# A minibinder for the ribonuclease VapC

A helical tryptophan was the landmark of this site on the bacterial ribonuclease VapC. Around it lay a second tryptophan, several leucines, charged side chains and a polar loop.

Target sequence: MSWLLDTCILSELARSQPNPHVLGWISGLPNEALFVSVLTLGEIRKEVEKLSQGTRKERLRLWLEHDLVHWFEGRILPVDQGVANQWGELLAMLGRTVPAIDSLLAATALHHGLQLVTRDEKDFAFPGLVVFNPWSFS

Starting binder, 82 residues: SHKEQNEVLFGKIDKYMEKVNKAIKKKSLKKAIKYFNLVLENMIKSYKVAAAGGLTPEVDERLFDYFLQFFKAFIARFKLAQ

Backbone model:
């Protein structure tokens, strides 16, 4: 079983007070089961760049650029033609306007046969998408 | 007190982090996993103390340093297993 991690999972790991159920869950998984979208890396970059100037911001930039990228080496999923085709099919099926990033993440998970890991289950109620919320795993 | 609990937990995190790093240098995967899990257990306890009112700016910065160390050890452990 393999997992596509949403931004909130990676942000949780970087908090000073991460949820222990989330930490326990992710620490028990094999590394090769965990995937991330390039879009998620972009969202993490956005969060880092919003921080106040200082040592913590600089250390998080280095963490993102070196540690996080090396962790997912070979498992950073692009928005390629296959994902884009899945996304178009998904949007046509829905028949309503949905947030682009959320629907692209859903399409990424659907295209690769992955389960999406997120805290925001209601934002990812898309057809055929399997969602797992480790915060609910109490 | 929260200060006393933090002193005990931070001492354990420091101790087990040293043992993780030593095990990785010696390429001992079994020991690296063992001590990595002990680091994680004590970090989780530290997060609970912080949530219960033990969070100060000094504790917050210390926990952030532990997060960065933990993440590097996590990656190094996986590379050792490959």
């Amino acid at each position: 079983m393999s997992w596509l991690l949403d931004t909130c999972i990676l942000s949780e790991l970087a908090r000073s007070q991460p949820n222990p159920h989330v930490l326990g869950w992710i620490s028990g998984l094999p590394n090769e089961a965990l995937f991330v979208s390039v879009l998620t890396l972009g969202e993490i970059r956005k969060e880092v760049e919003k921080l106040s100037q200082g040592t913590r911001k600089e250390r998080l930039r280095l963490w993102l650029e070196h540690d996080l990228v090396h962790w997912f080496e070979g498992r950073i999923l692009p928005v390629d033609q296959g994902v884009a085709n899945q996304w178009g099919e998904l949007l046509a099926m829905l028949g309503r306007t949905v947030p682009a990033i959320d629907s692209l993440l859903a399409a990424t998970a659907l295209h690769h046969g992955l389960q999406l890991v997120t805290r925001d289950e209601k934002d990812f109620a898309f057809p055929g998408l399997v969602v797992f919320n480790p915060w609910s795993f109490s | 007190s929260h200060k006393e609990q933090n002193e005990v937990l931070f001492g354990k995190i420091d101790k087990y982090m040293e043992k993780v790093n030593k095990a990785i240098k010696k390429k001992s995967l079994k020991k690296a996993i063992k001590y990595f899990n002990l680091v994680l257990e004590n970090m989780i306890k530290s997060y609970k103390v912080a949530a219960a009112g033990g969070l100060t700016p000094e504790v917050d910065e210390r926990l952030f340093d532990y997060f960065l160390q933990f993440f590097k050890a996590f990656i190094a452990r996986f590379k050792l297993a490959q």

Every structure and binding effect described here was computed, not measured. At each step, mutations were made in the parent, the best design up to that point, and were carried forward only where stated.

## Step 1: Phe71Tyr and Lys72Arg

Both binder positions lay in helix 3, with contacts unknown because the starting design had no reliable pose. Computed binding went down. The variant could not be placed reliably either, leaving the cause unclear.

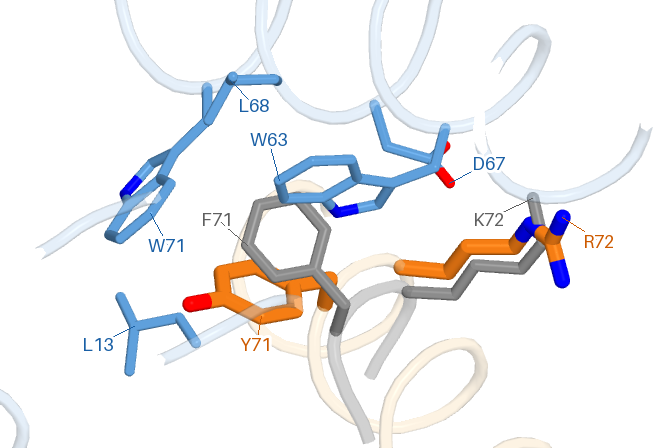
Phe71Tyr and Lys72Arg, old side chains in gray and new in orange, with target Trp63, Asp67 and Trp71 in blue. These views use one predicted model apiece and draw its polar contacts as dashes; only those that persist from model to model count as bonds in the text.

## Step 2: Lys48Glu and Phe64Ser

These mutations reversed a charge in helix 2 and removed a ring from helix 3 of the still unplaced binder. Predicted affinity fell, and no trustworthy pose emerged to explain why.

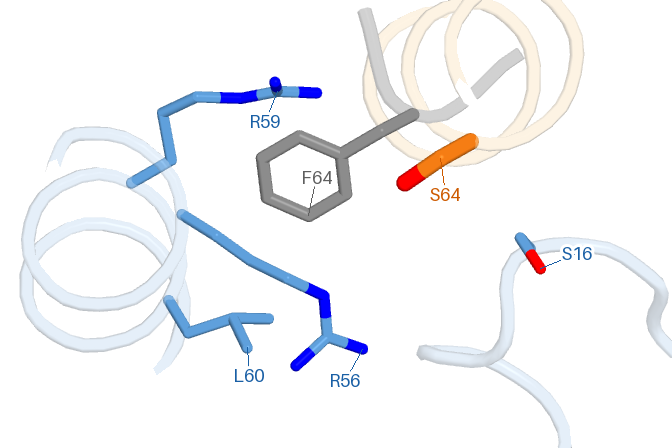
Phe64Ser with target Ser16, Arg56, Arg59 and Leu60.

## Step 3: Phe71Tyr

Made alone, this mutation added just a hydroxyl to the binder's Phe71. The result was a predicted loss. Phenylalanine was thus preferred in this background, although both poses were too uncertain to supply a reason.

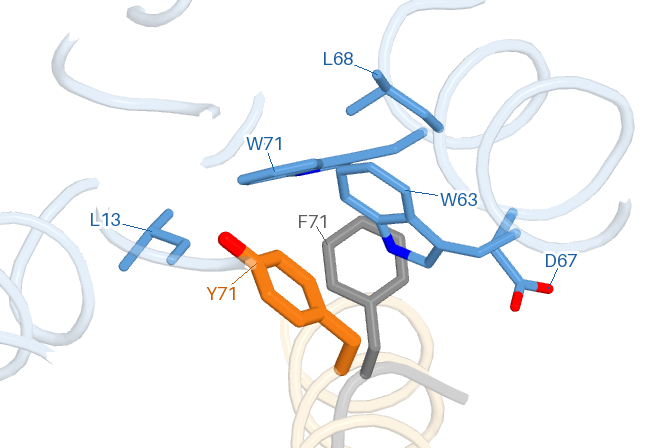
Phe71Tyr with target Leu13, Trp63, Leu68 and Trp71.

## Step 4: Phe67Ser

A small polar residue replaced the binder's Phe67, a helix 3 ring with no established contacts. Computed binding went up sharply, and the variant became the parent. The binder now had a defined pose, with Ser67 hydrogen-bonded to the backbone of target Arg15. The ring had probably been too bulky to sit against this loop, whereas serine could both fit and pair with its backbone.

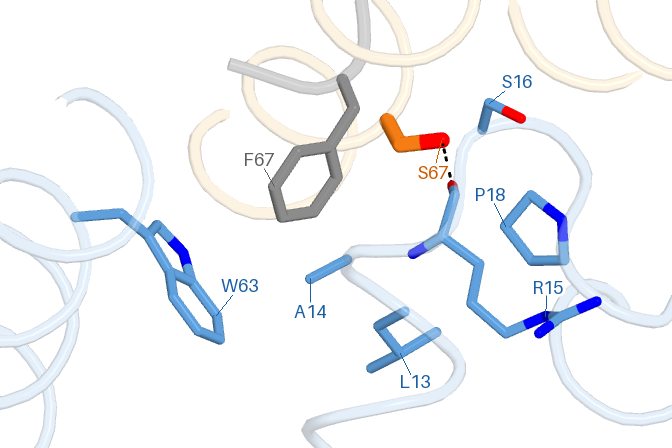
Phe67Ser with target Ala14, Arg15, Ser16 and Trp63.

## Step 5: Phe64Asn

The binder's Phe64 rested against target Ala14, Ser16, Arg56, Arg59 and Leu60. With asparagine there, predicted affinity fell steeply and the pose became uncertain again. Arginines offer nonpolar stems and flat ends to an aromatic ring, and a short amide presumably could not cover that surface.

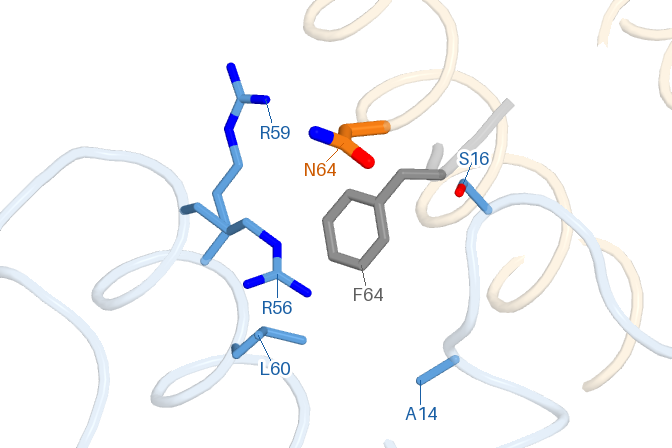
Phe64Asn with target Ala14, Ser16, Arg56, Arg59 and Leu60.

## Step 6: Leu55Tyr and Phe78Tyr

Leu55, in a binder loop, grazed target Gln17, while Phe78 in helix 3 lay on target Pro30, Asn31 and Glu32. The modelled interface deteriorated. Tyr55 remained peripheral, and Tyr78 kept Asn31 and hydrogen-bonded to Glu32 but left Pro30. Elsewhere, binder Phe36 lost target Ser27 and binder Lys79 reached target His70. The lost packing may have outweighed the additions, but neither tyrosine was tested alone.

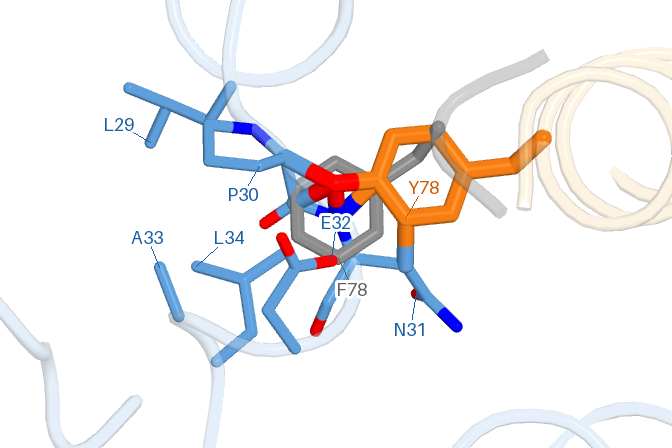
Phe78Tyr with target Pro30, Asn31 and Glu32.

## Step 7: Tyr47Ala

From helix 2, the binder's Tyr47 covered target Gln17, Pro18 and Leu23. Cutting it back to alanine brought a large predicted loss. Ala47 only brushed Gln17, while binder Phe36 and Leu63 lost their packing against target Ser27 and Gln17, respectively. The ring seemed to brace the interface beyond its own patch.

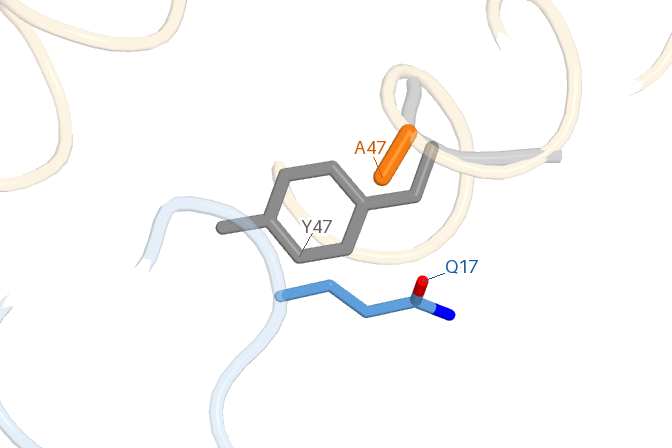
Tyr47Ala with target Gln17, the old binder superimposed on the new pose.

## Step 8: Lys79His

Lys79, late in binder helix 3, sat near another positive charge, target Arg75. Predicted binding was essentially unchanged by histidine, and the parent stayed. His79 made only glancing contact with target His70, Trp71 and Arg75, so easing the repulsion was apparently not enough by itself.

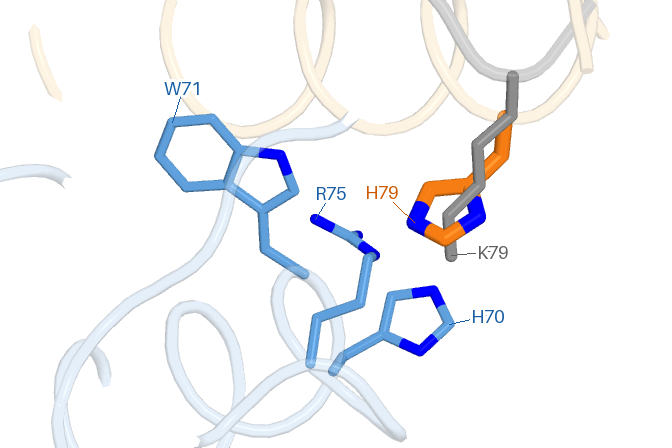
Lys79His with target His70, Trp71 and Arg75.

## Step 9: Lys72Tyr and Phe78Tyr

The binder's Lys72 formed a salt bridge with target Asp67, and its Phe78 touched target Pro30 through Glu32. Computed binding went down markedly. Tyr72 found no stable partner and Tyr78 packed only against Asn31. Binder Phe36 also left target Ser27, and binder Glu61 lost its bridge to target Arg59. Broken charge pairs likely contributed, though the two mutations were not separated.

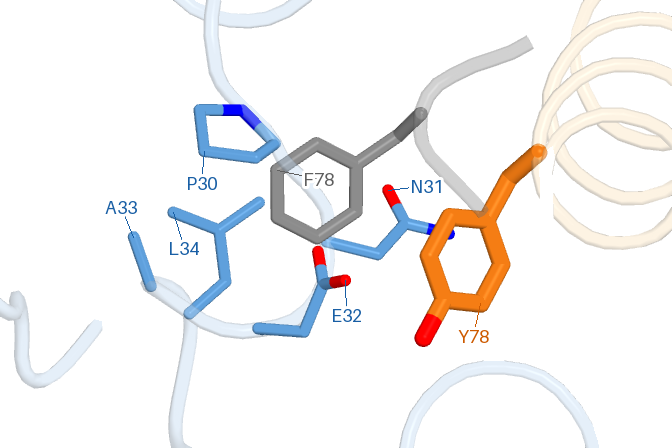
Phe78Tyr with target Pro30 through Leu34.

## Step 10: Phe70Gln

Phe70 in binder helix 3 leaned on target Leu23. Glutamine greatly reduced predicted binding and left no dependable pose. A polar amide was probably a poor partner for leucine, and the ring may also have supported the binder's own fold.

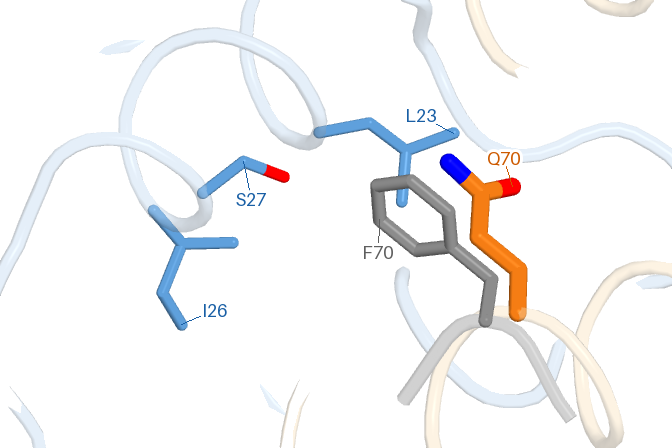
Phe70Gln with target Leu23, Ile26 and Ser27.

## Step 11: Asp65Phe and Ile75Phe

In binder helix 3, Asp65 formed a salt bridge with target Arg59 and Ile75 touched target Trp71. Predicted affinity fell. Phe75 reached target Leu34 and Phe72 as well as Trp71, but Phe65 scarcely met Arg59, and binder Lys72 stopped packing against target Asp67. The wider hydrophobic contact may not have repaid the lost bridge.

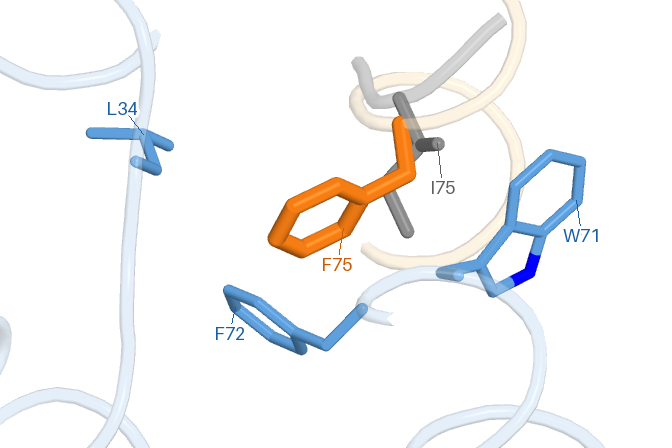
Ile75Phe with target Leu34, Trp71 and Phe72.

## Step 12: Phe74Leu and Ile75Val

Both mutations shrank side chains in binder helix 3, where Phe74 contacted target Ile26, Leu29, Leu34 and Trp71, and Ile75 shared Trp71. The modelled interface improved, and the pair was carried forward. Leu74 retained Ile26 and Trp71, Val75 stayed on Trp71, and binder Lys79 gained target His70. Smaller nonpolar residues perhaps let the helix settle better, though either could have been responsible.

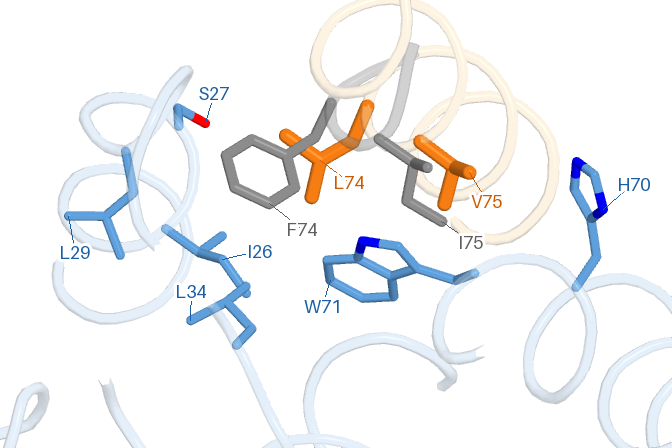
Phe74Leu and Ile75Val with target Ile26, Leu29, Leu34 and Trp71.

## Step 13: Asp60Glu and Glu61Gln

Early in binder helix 3, both acids formed salt bridges with target Arg56, and Asp60 also hydrogen-bonded to target Ser16. Computed binding held about level, so the parent was retained. Glu60 preserved both interactions and packed against Ser16, while Gln61 hydrogen-bonded to Arg56. Keeping the same partners plausibly made the exchange neutral.

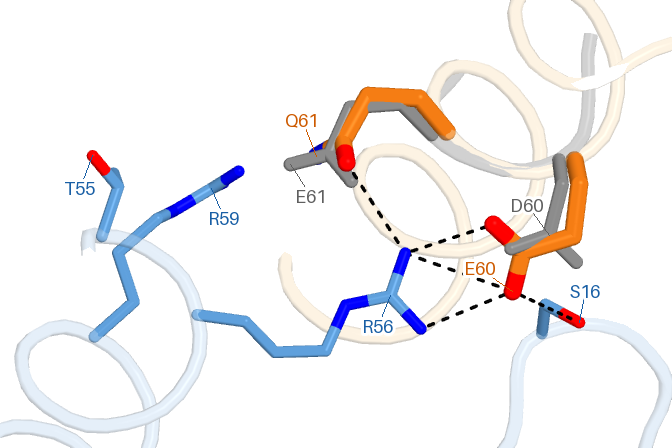
Asp60Glu and Glu61Gln with target Ser16, Arg56 and Arg59.

## Step 14: Leu63Asn and Phe64Trp

Leu63 in binder helix 3 lay against target Ser16 and Gln17, and its neighbour Phe64 against target Ser16, Arg56, Arg59 and Leu60. Predicted affinity hardly moved, and neither mutation was kept. Asn63 stayed on Ser16 and hydrogen-bonded to Gln17. Trp64 retained the old ring's partners, adding target Arg15 and a hydrogen bond to the backbone of target Ala14. Each replacement may have filled the old role, or their effects may have cancelled.

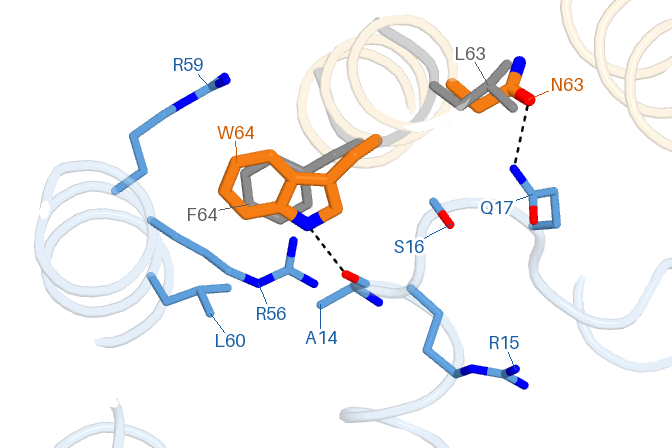
Leu63Asn and Phe64Trp with target Ala14, Ser16, Gln17, Arg56 and Arg59.

## Step 15: Leu40Asp

Leu40 in binder helix 2 made a nonpolar contact with target Leu23. The predicted loss with aspartate was large. Asp40 merely skimmed target Leu23, Gly24 and Ser27, suggesting that a carboxylate gained little here to offset the cost of shedding water.

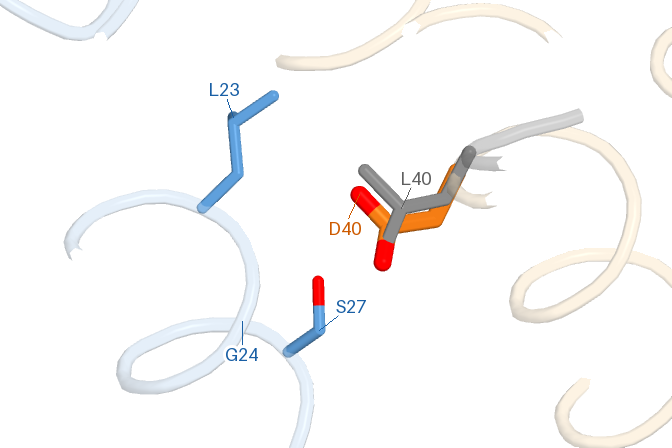
Leu40Asp with target Leu23, Gly24 and Ser27.

## Step 16: Phe78Asn and Lys79Glu

In this parent, Phe78 touched target Asn31 and Trp71, and Lys79 touched target His70. Predicted affinity rose, making the variant the new parent. Asn78 hydrogen-bonded to Asn31 and the backbone of target Leu29, and Glu79 to His70. This edge of the site seemed to suit well-placed polar groups, but the gain belonged to the pair.

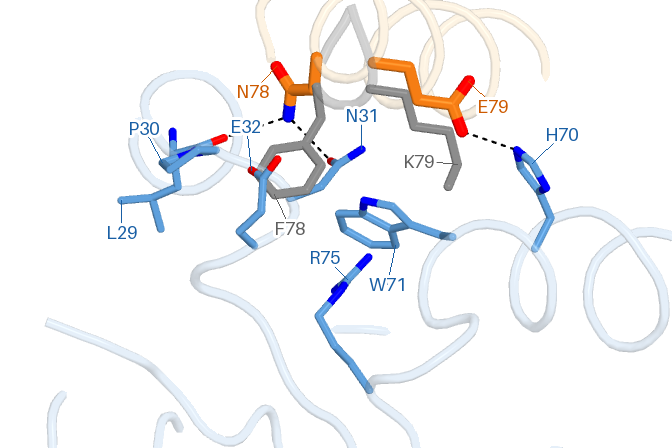
Phe78Asn and Lys79Glu with target Leu29, Asn31, His70 and Arg75.

## Step 17: Tyr47Trp and Phe64Asp

The binder's Tyr47 sat on target Gln17, Pro18 and Leu23, and its Phe64 on target Ser16, Arg56, Arg59 and Leu60. The modelled interface deteriorated severely. Trp47 added target Pro20 and a hydrogen bond to the Ser16 backbone. Asp64 left Leu60 and bridged to both arginines, while binder Asp60, Glu61 and Asp65 lost their own bridges. The new acid probably displaced its neighbours while sacrificing ring packing, although Trp47 may have shared the blame.

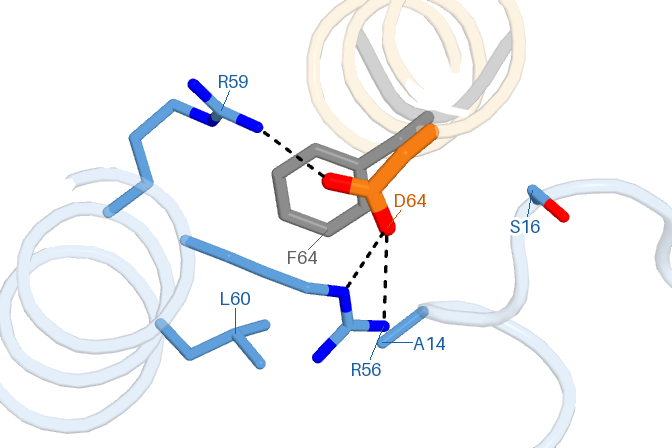
Phe64Asp with target Ser16, Arg56, Arg59 and Leu60.

## Step 18: Leu55Ser and Leu63Ile

The binder's Leu55 just reached target Gln17, while its Leu63 packed against target Ser16 and Gln17. Predicted binding was strongly reduced. Ser55 remained marginal and Ile63 kept only Ser16. Binder Asp60 lost target Ser16 and Arg56, and binder Leu74 lost target Ile26. Isoleucine's branch near the backbone may have shifted the helix, but an effect of the loop mutation was also possible.

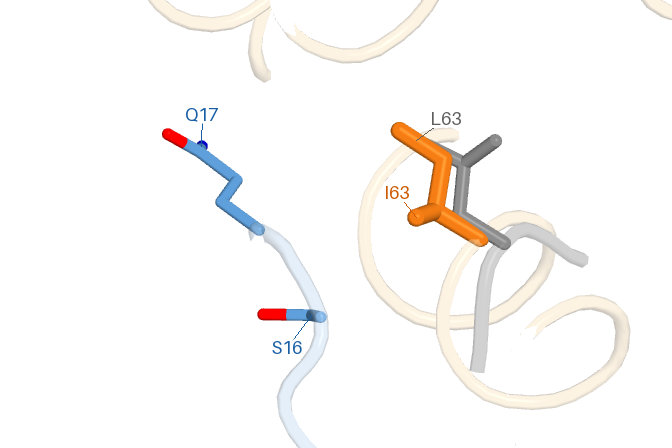
Leu63Ile with target Ser16 and Gln17.

## The resulting design

The best design came from step 16 and carried Phe67Ser, Phe74Leu, Ile75Val, Phe78Asn and Lys79Glu. Its predicted binding far exceeded that of the start, and its interface was modelled with confidence.

Final sequence: SHKEQNEVLFGKIDKYMEKVNKAIKKKSLKKAIKYFNLVLENMIKSYKVAAAGGLTPEVDERLFDYSLQFFKALVARNELAQ

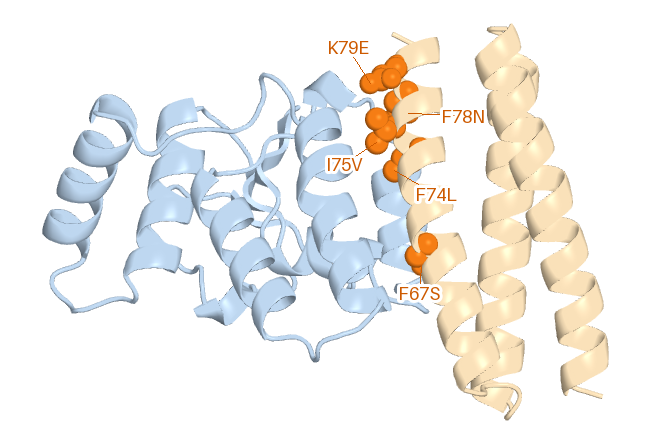
The final complex, with the target in pale blue, the binder in pale orange and side chains that differ from the start as orange spheres.

## What this target wants from a binder

The predictions favored a small hydrogen-bonding residue at binder position 67, against the backbone of target Arg15, and an aromatic ring at binder position 64, across target Arg56, Arg59 and Leu60. They also favored binder Leu40, Tyr47 and Phe70 around target Leu23, where the polar or truncating mutations tried were very costly.

Near the target's tryptophans, the preferred binder residues were Phe71, without an added hydroxyl, and the compact pair Leu74 and Val75. Polar contacts completed the modelled interface: acids at binder positions 60 and 65 faced target Arg56 and Arg59, binder Lys72 faced target Asp67, and binder Asn78 and Glu79 hydrogen-bonded at the far edge.

The predictions argued against a bulky ring at binder position 67 and short polar residues at 64. Tyrosine at 72 or 78 and isoleucine at 63 looked unfavorable too, but were tested only alongside other mutations.